# Designing a minibinder against Toxin

The target is a protein called Toxin.

Target sequence: MSTKAIVKSFLQELKQIIKTWDIFFVNRPKNSVQDLADLGITANSRKEIIAQLEIEDYCEGPLPETQFNGKELWIFGKIIKKQEVYIKLTISSATNNAICISFHKAEHPMEFPFKQEIEKL

Starting binder: SDREARKALQDPEKQDEYFQLFARLLEETGSREAAEEAFEREKGMPMSPQMFEVLETIYLASQ

Structure prediction before any mutation:
């Protein structure tokens, strides 16, 4: 689990890479944009959602994954129309790549360690 | 050009086409370097470290 400062640093780098070099979306059946149509999400809007991610949207990472040749995988979540959306990302400063590996409806409840709900009294 | 390569990878059909071509070239040549050279010859665009990383990530995500 990362600190808020580490998550903030990741998001700053991610947003800078997206601004200059765009972001790539892995094309696979689990990432079908058609499955997100009821949430009002199009292919184009996925990039905007990722570009607007905040510290509170952080769920987990970097993951201890050896299957990705040492790539650091980050998991964020967004709640849209009461549906949690699972977003898995990796970036590389060496190649200036931002890659969205997963963008789909969550299949399990997501935890948001930095999401604070302030109750109005 | 690099701009054209990046734009092609944004298209899901081109992404799949480039991935499957590069995977076949790796199998045929047995060498990343030879596969990259053959890919560039066939598509007219270089296999940059950036493009290789994207195609590699697609492979790893498919496992």
């Amino acid at each position: 689990m990362s600190t808020k400062a580490i998550v903030k640093s990741f998001l700053q780098e991610l947003k800078q890479i997206i601004k200059t070099w765009d972001i790539f979306f892995v094309n696979r059946p689990k990432n079908s944009v058609q499955d997100l149509a009821d949430l009002g999400i199009t292919a184009n809007s996925r990039k905007e959602i990722i570009a607007q991610l905040e510290i509170e949207d952080y769920c987990e990472g970097p993951l201890p994954e050896t299957q990705f040749n040492g790539k650091e995988l980050w998991i964020f979540g967004k709640i849209i129309k009461k549906q949690e959306v699972y977003i898995k990302l990796t970036i590389s400063s060496a190649t200036n790549n931002a890659i969205c590996i997963s963008f789909h409806k969550a299949e399990h409840p997501m935890e948001f360690p930095f999401k604070q709900e302030i109750e109005k009294l | 050009s690099d701009r054209e390569a990046r734009k092609a990878l944004q298209d899901p059909e081109k992404q799949d086409e480039y991935f499957q071509l590069f995977a076949r070239l790796l199998e045929e040549t047995g060498s990343r370097e030879a596969a990259e050279e053959a890919f560039e010859r066939e598509k007219g665009m270089p296999m940059s470290p950036q493009m290789f990383e994207v195609l590699e990530t697609i492979y790893l995500a498919s496992q």

All structures and binding effects described here are computed, not measured.

## Round 1: Q50T+A61W

What does Q50T+A61W, in the binder's helix 4, do?

Prediction: Binding is essentially unchanged, so the starting design remains the incumbent, the design to beat. Q50 rests against target T95 and makes a backbone hydrogen bond to target N97, whereas threonine lies against target F24. Tryptophan keeps alanine's contact with target F68 and adds target R28, L73, K88 and I101. Gains and losses may cancel, but the pair does not separate them.

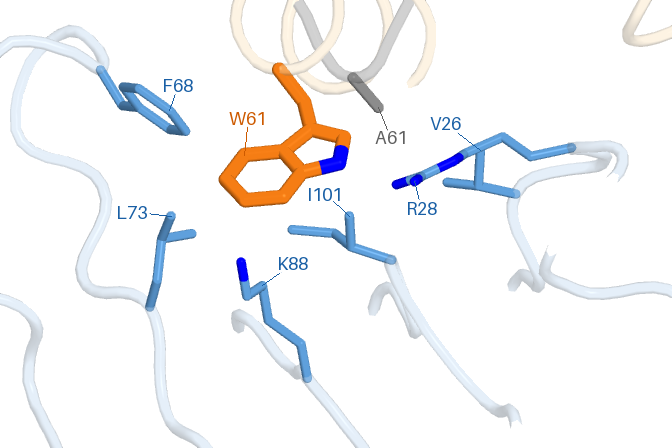
A61W among target V26, R28, F68, L73, K88 and I101, with the old side chain gray, the new one orange and target residues blue. Here and below, any dashes link polar atoms that lie close in one sampled model; a bond that most other predictions lack is treated as absent in the text.

## Round 2: S62N

Does S62N, near the end of helix 4, matter?

Prediction: Computed affinity stays about level, and the mutation is not kept. Neither of these small polar side chains makes steady contact with the target.

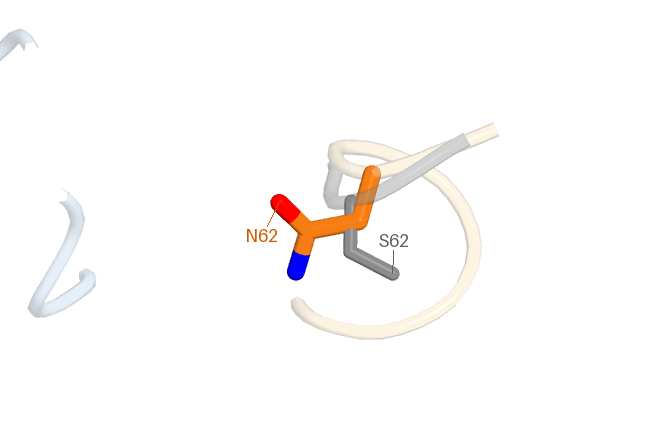
S62N, with no target residue close enough to draw.

## Round 3: L26I

How does L26I in helix 2 fare?

Prediction: Binding is about the same, and the incumbent stays. The mutation moves the branch point of a hydrophobic side chain that has no lasting target contact in either form.

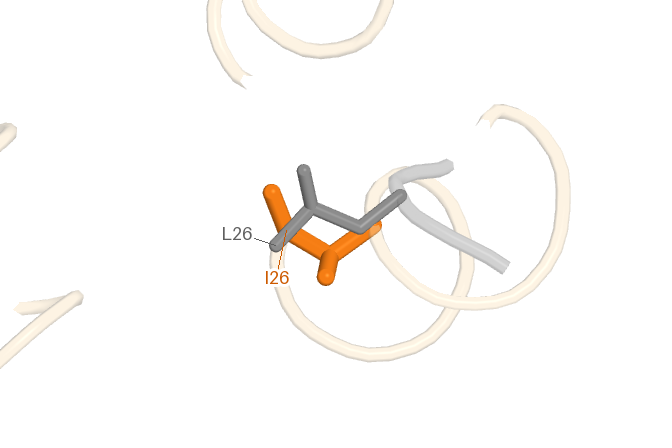
L26I, with the old binder overlaid on the new pose and no target residue near enough to show.

## Round 4: E53D

What follows when E53D shortens an acidic side chain in helix 4?

Prediction: Modelled affinity increases, and E53D is carried forward. Glutamate hydrogen-bonds to target S92, T95 and N97; aspartate instead forms a salt bridge with K71, on a target strand. Binder E56 gives up its own bridge to that lysine, while binder V54 and A61 gain packing against target N97 and V26, respectively. The shorter acid may let the helix seat more snugly.

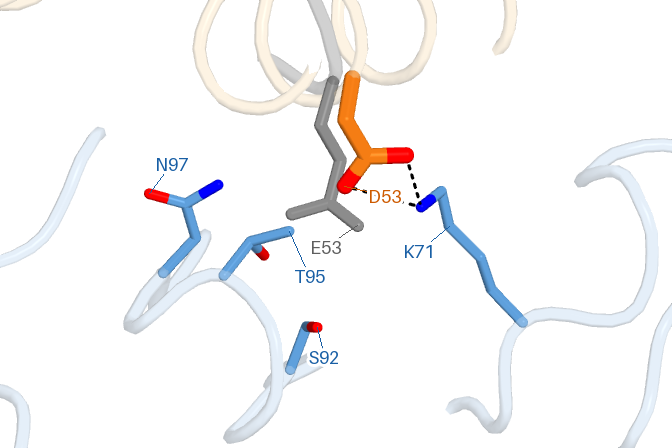
E53D beside target K71, S92, T95 and N97.

## Round 5: A61Y

What is the effect of A61Y in helix 4?

Prediction: Binding is reduced, so alanine stays. Tyrosine hydrogen-bonds to target R28 and S102 and presses against target R28, K88 and I101, but loses alanine's contacts with target V26 and F68. The added reach apparently does not repay the loss of that compact hydrophobic fit.

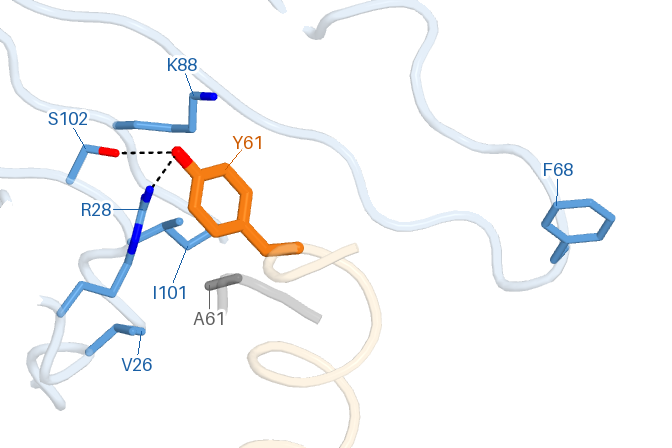
A61Y among target V26, R28, F68, K88, I101 and S102.

## Round 6: K7A

What happens when K7A removes a positive charge from helix 1?

Prediction: Binding is improved, and K7A joins E53D in the incumbent. Neither lysine nor alanine touches the target steadily. Elsewhere, binder D53 gains hydrogen bonds to target T95 and N97, while binder T57 loses packing against target F68 and I101. The benefit seems indirect, with no local contact to explain it.

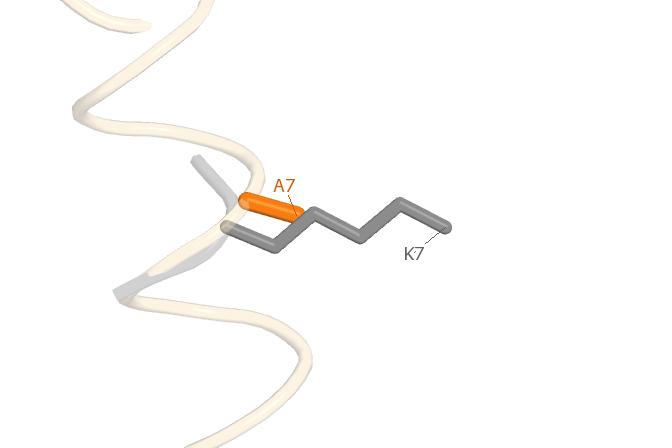
K7A, with no target residue within drawing distance.

## Round 7: Q15M

How does the complex respond to Q15M in helix 2?

Prediction: Expected affinity decreases sharply, and the mutation is discarded. Q15 hydrogen-bonds to the backbone of target loop residues F25 and N27; with methionine, the binder cannot be placed reliably. Methionine is similar in length but lacks the amide, suggesting that these bonds anchor the binder.

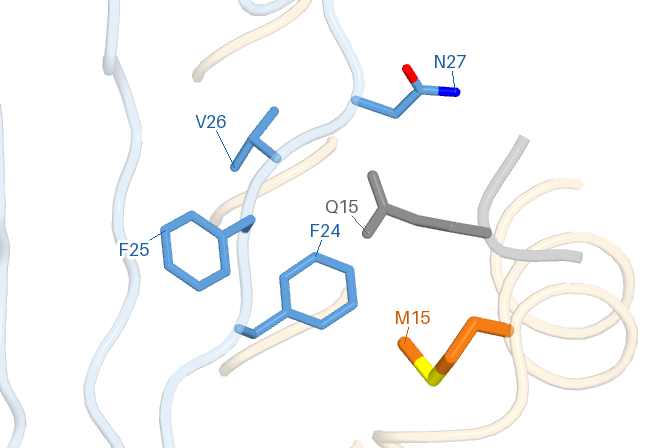
Q15M beside target F24, F25, V26 and N27.

## Round 8: L60A+A61W

What comes of redistributing bulk in helix 4 with L60A+A61W?

Prediction: The pair is expected to destabilize the complex and is dropped. Binder position 60 still touches target F68. Tryptophan reaches target L73 and I101 but forfeits A61's packing with target V26 and F68 and its backbone hydrogen bond to target R28. Binder E56 also loses its bond to target N69. Either mutation could be responsible.

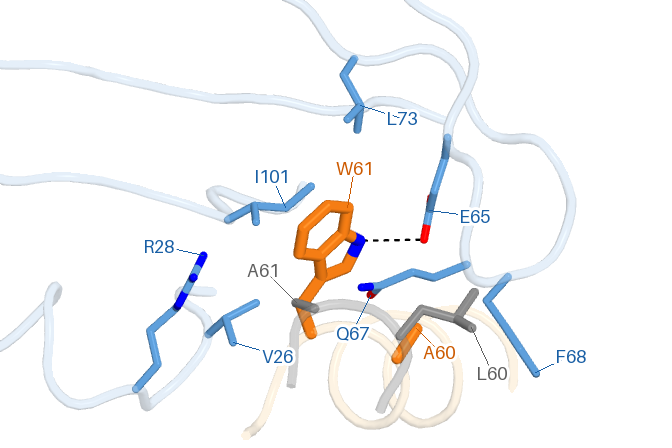
L60A+A61W near target V26, R28, F68, L73 and I101.

## Round 9: Q50H+D53H

What do two histidines in helix 4, Q50H+D53H, bring?

Prediction: Binding is greatly reduced, and the incumbent stands. H50 lies against target F24 and N97, losing glutamine's hydrogen bonds to the backbone of target T95 and N96. H53 touches target K71 without aspartate's salt bridge. Both histidines bond to target N97, which apparently cannot compensate, though the cost of each is unknown.

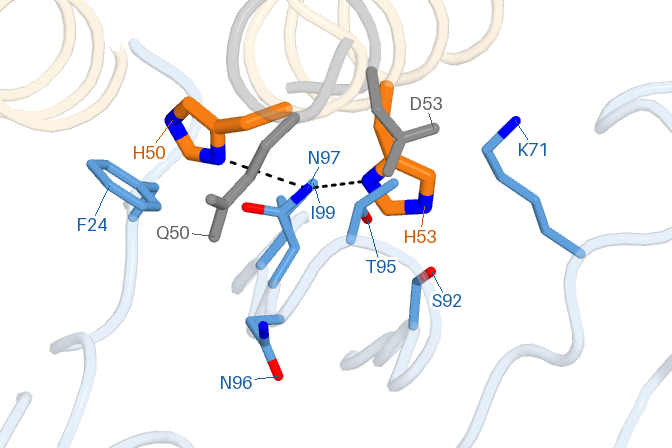
Q50H+D53H among target F24, K71, S92, T95, N96 and N97.

## Round 10: E56R

What does the charge reversal E56R do in helix 4?

Prediction: Computed affinity decreases steeply, so glutamate is retained. Its hydrogen bond to target N69 gives way to simple packing, and arginine brings a positive charge close to target K71. Repulsion from the lysine that binder D53 pairs with is a likely cause.

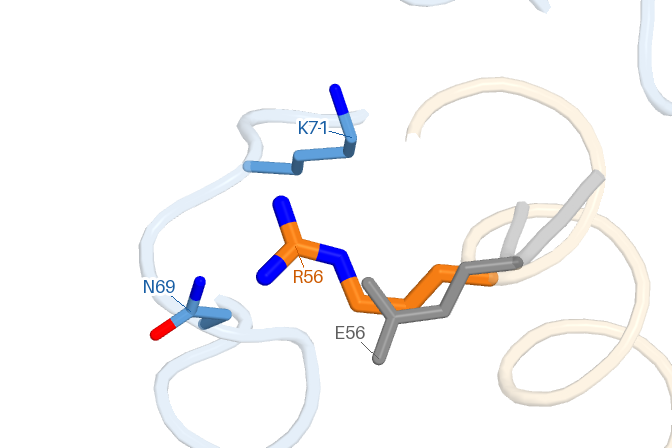
E56R beside target N69 and K71.

## Round 11: Y18W

Does Y18W in helix 2 make a difference?

Prediction: Binding is effectively unchanged, and the incumbent holds. Neither tyrosine nor the larger tryptophan ring engages the target consistently.

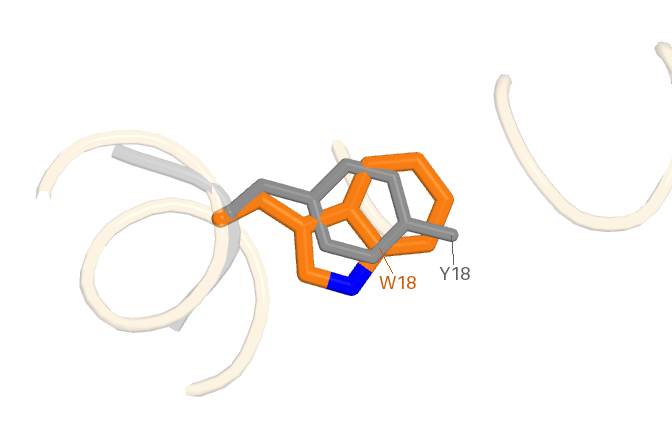
Y18W, with no target residue near enough to appear.

## Round 12: D53E

What if D53E restores the original residue in helix 4?

Prediction: The reversal is modelled to destabilize the complex strongly, and aspartate stays. Glutamate keeps the hydrogen bonds to target T95 and N97 and adds one to target S92, yet loses the salt bridge to target K71. As in round 4, the placement of the charge seems more important than an extra hydrogen bond.

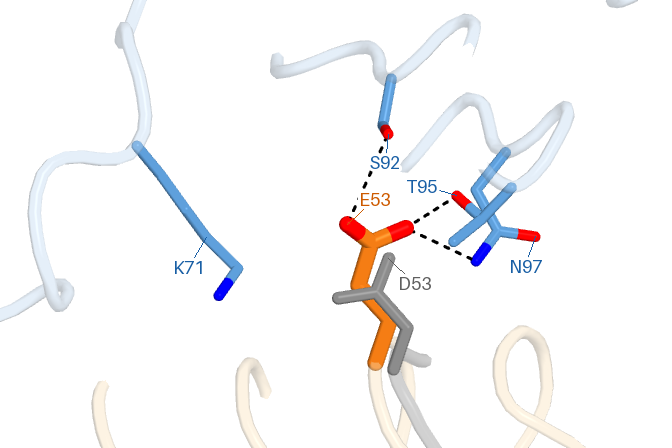
D53E beside target K71, S92, T95 and N97.

## Round 13: Q50F

How does an aromatic ring fare in helix 4 with Q50F?

Prediction: Expected affinity decreases markedly, and the mutation is rejected. Phenylalanine nestles against target F24 and N97, but glutamine's hydrogen bonds to target T95, N96 and N97 disappear. This polar target patch probably suits a ring poorly, which also fits the histidine pair and the tolerated pair containing the smaller, polar threonine.

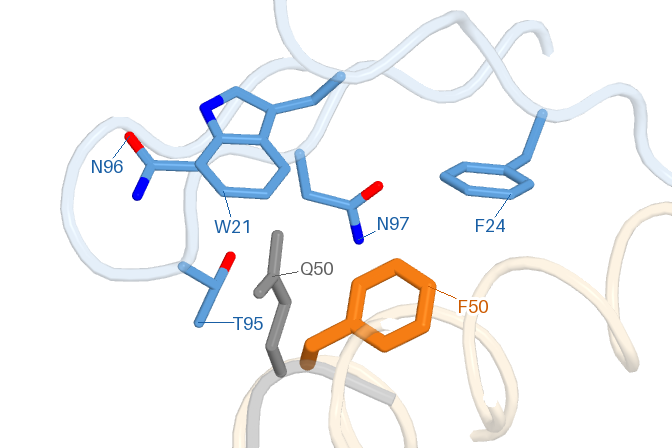
Q50F among target W21, F24, T95, N96 and N97.

## Round 14: Y18W+S62N

What results from combining Y18W+S62N, in helices 2 and 4?

Prediction: The pair is computed to stabilize the complex, and both mutations enter the incumbent. Binder position 18 still has no steady target contact. S62 only grazes target R28, and N62 brushes target V26, N27 and R28. Binder T57 regains target F68, while binder I58 loses target V26. Each mutation was neutral alone, S62N on an earlier incumbent, and these small shifts do not clearly explain the joint gain.

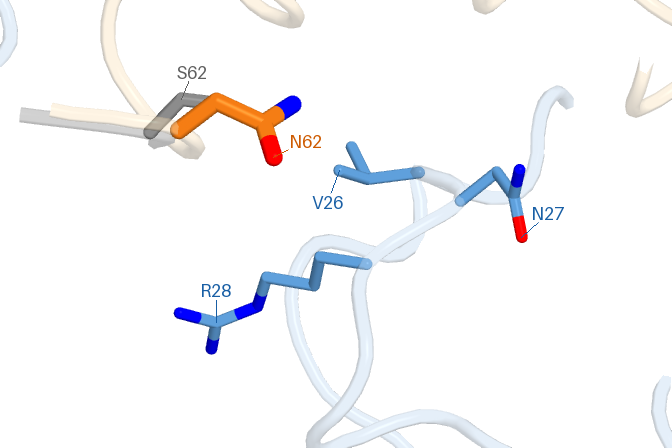
S62N near target V26, N27 and R28.

## Round 15: V54M

What happens when V54M lengthens a hydrophobic side chain in helix 4?

Prediction: Binding is severely reduced, so valine remains. Both residues sit against target F24, N97 and I99, so their partners alone do not explain the drop. Binder T57 loses contact with target K71, hinting that the longer methionine may nudge the helix out of place.

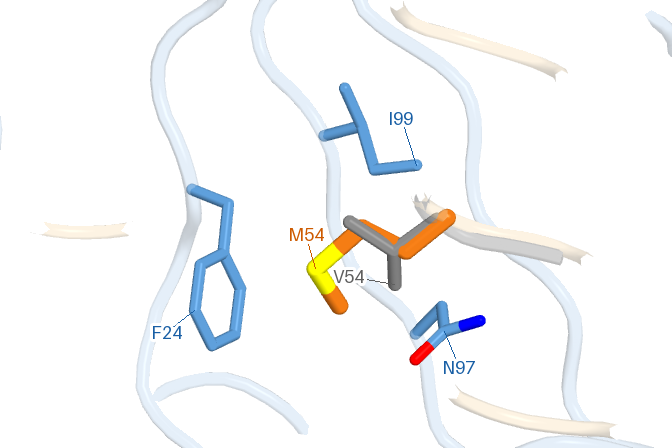
V54M against target F24, N97 and I99.

## Round 16: E56Y

What does trading an acid for a ring, E56Y, do in helix 4?

Prediction: Modelled affinity holds roughly steady, and the mutation is not adopted. Tyrosine leans on target N69 instead of hydrogen-bonding to it, and binder T57 loses target F68. That bond thus appears replaceable, supporting charge repulsion as arginine's problem in round 10.

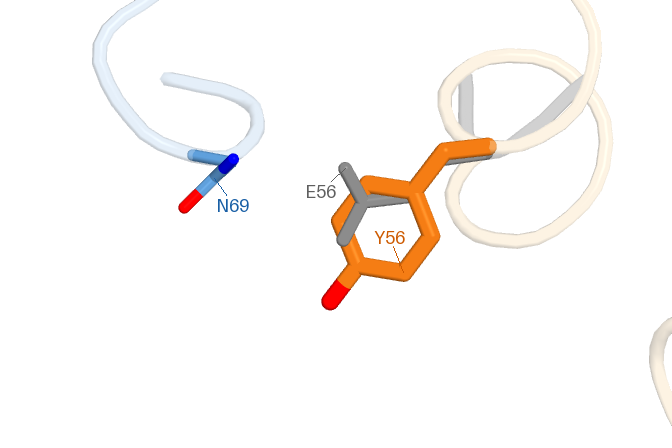
E56Y beside target N69.

## Round 17: A61E

How does adding an acid to helix 4 with A61E play out?

Prediction: Binding is reduced by a wide margin, and alanine is kept. Glutamate retains target V26 and F68, adds target I101, and replaces a backbone hydrogen bond to target R28 with a salt bridge. These contacts look favorable, but stripping water from a charge among hydrophobic residues may cost more than the bridge returns.

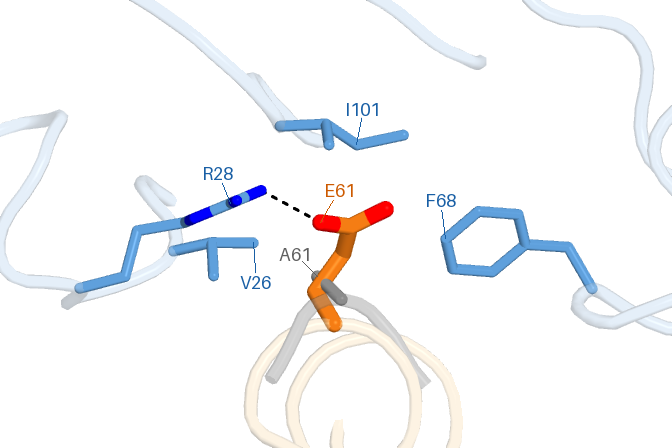
A61E among target V26, R28, F68 and I101.

## Round 18: F19A+E56Y

What is the effect of F19A+E56Y, in helices 2 and 4?

Prediction: Computed affinity decreases, and the incumbent stays. Y56 again trades the hydrogen bond to target N69 for packing, while binder position 19 has no steady target contact either way. Binder R6 loses its bond to the backbone of target W21, and binder V54 loses target N97. Since E56Y alone is neutral, F19A is implicated, perhaps by loosening the binder's own packing.

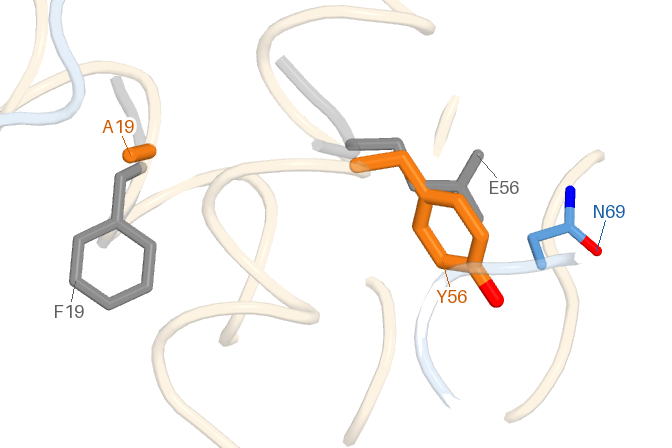
F19A+E56Y, with target N69 drawn.

## The final design

The best design carries K7A+Y18W+E53D+S62N. Its predicted binding is greatly improved over the start, and its interface is modelled with confidence.

Final binder: SDREARAALQDPEKQDEWFQLFARLLEETGSREAAEEAFEREKGMPMSPQMFDVLETIYLANQ

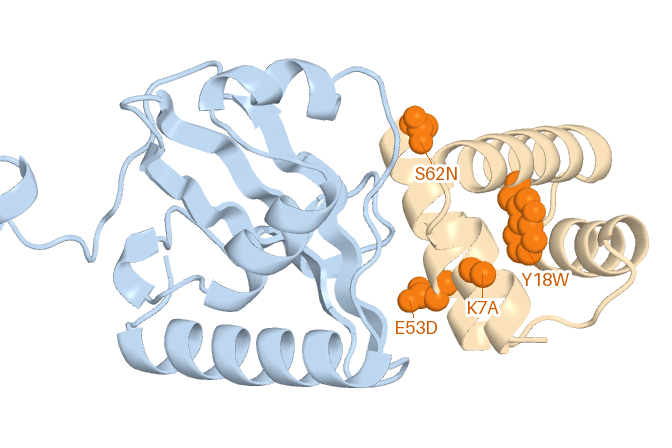
The whole final complex, with the target pale blue, the binder pale orange and side chains that differ from the start as orange spheres.

## What this target wants

Along the target's W21 to N27 stretch, the predictions favor glutamine at binder position 15, bonding to the loop backbone. Binder R6 and Q10 add bonds to the target backbone, and binder L9 covers target F24, although none of these three is varied.

In helix 4, they favor polar glutamine at 50 beside target T95 and N97, short acidic aspartate at 53 for target K71, compact valine at 54 against target F24 and I99, and small alanine at 61 against target V26 and F68. Binder T57 and L60 supply further packing, and position 56 accepts glutamate or tyrosine. Away from the main contacts, they favor binder A7, W18 together with N62, and probably retaining F19.

The predictions argue against methionine at binder positions 15 or 54, a ring at 50, the longer acid at 53, a positive charge at 56, and bulk or an acid at 61, even where the new side chain touches more of the target.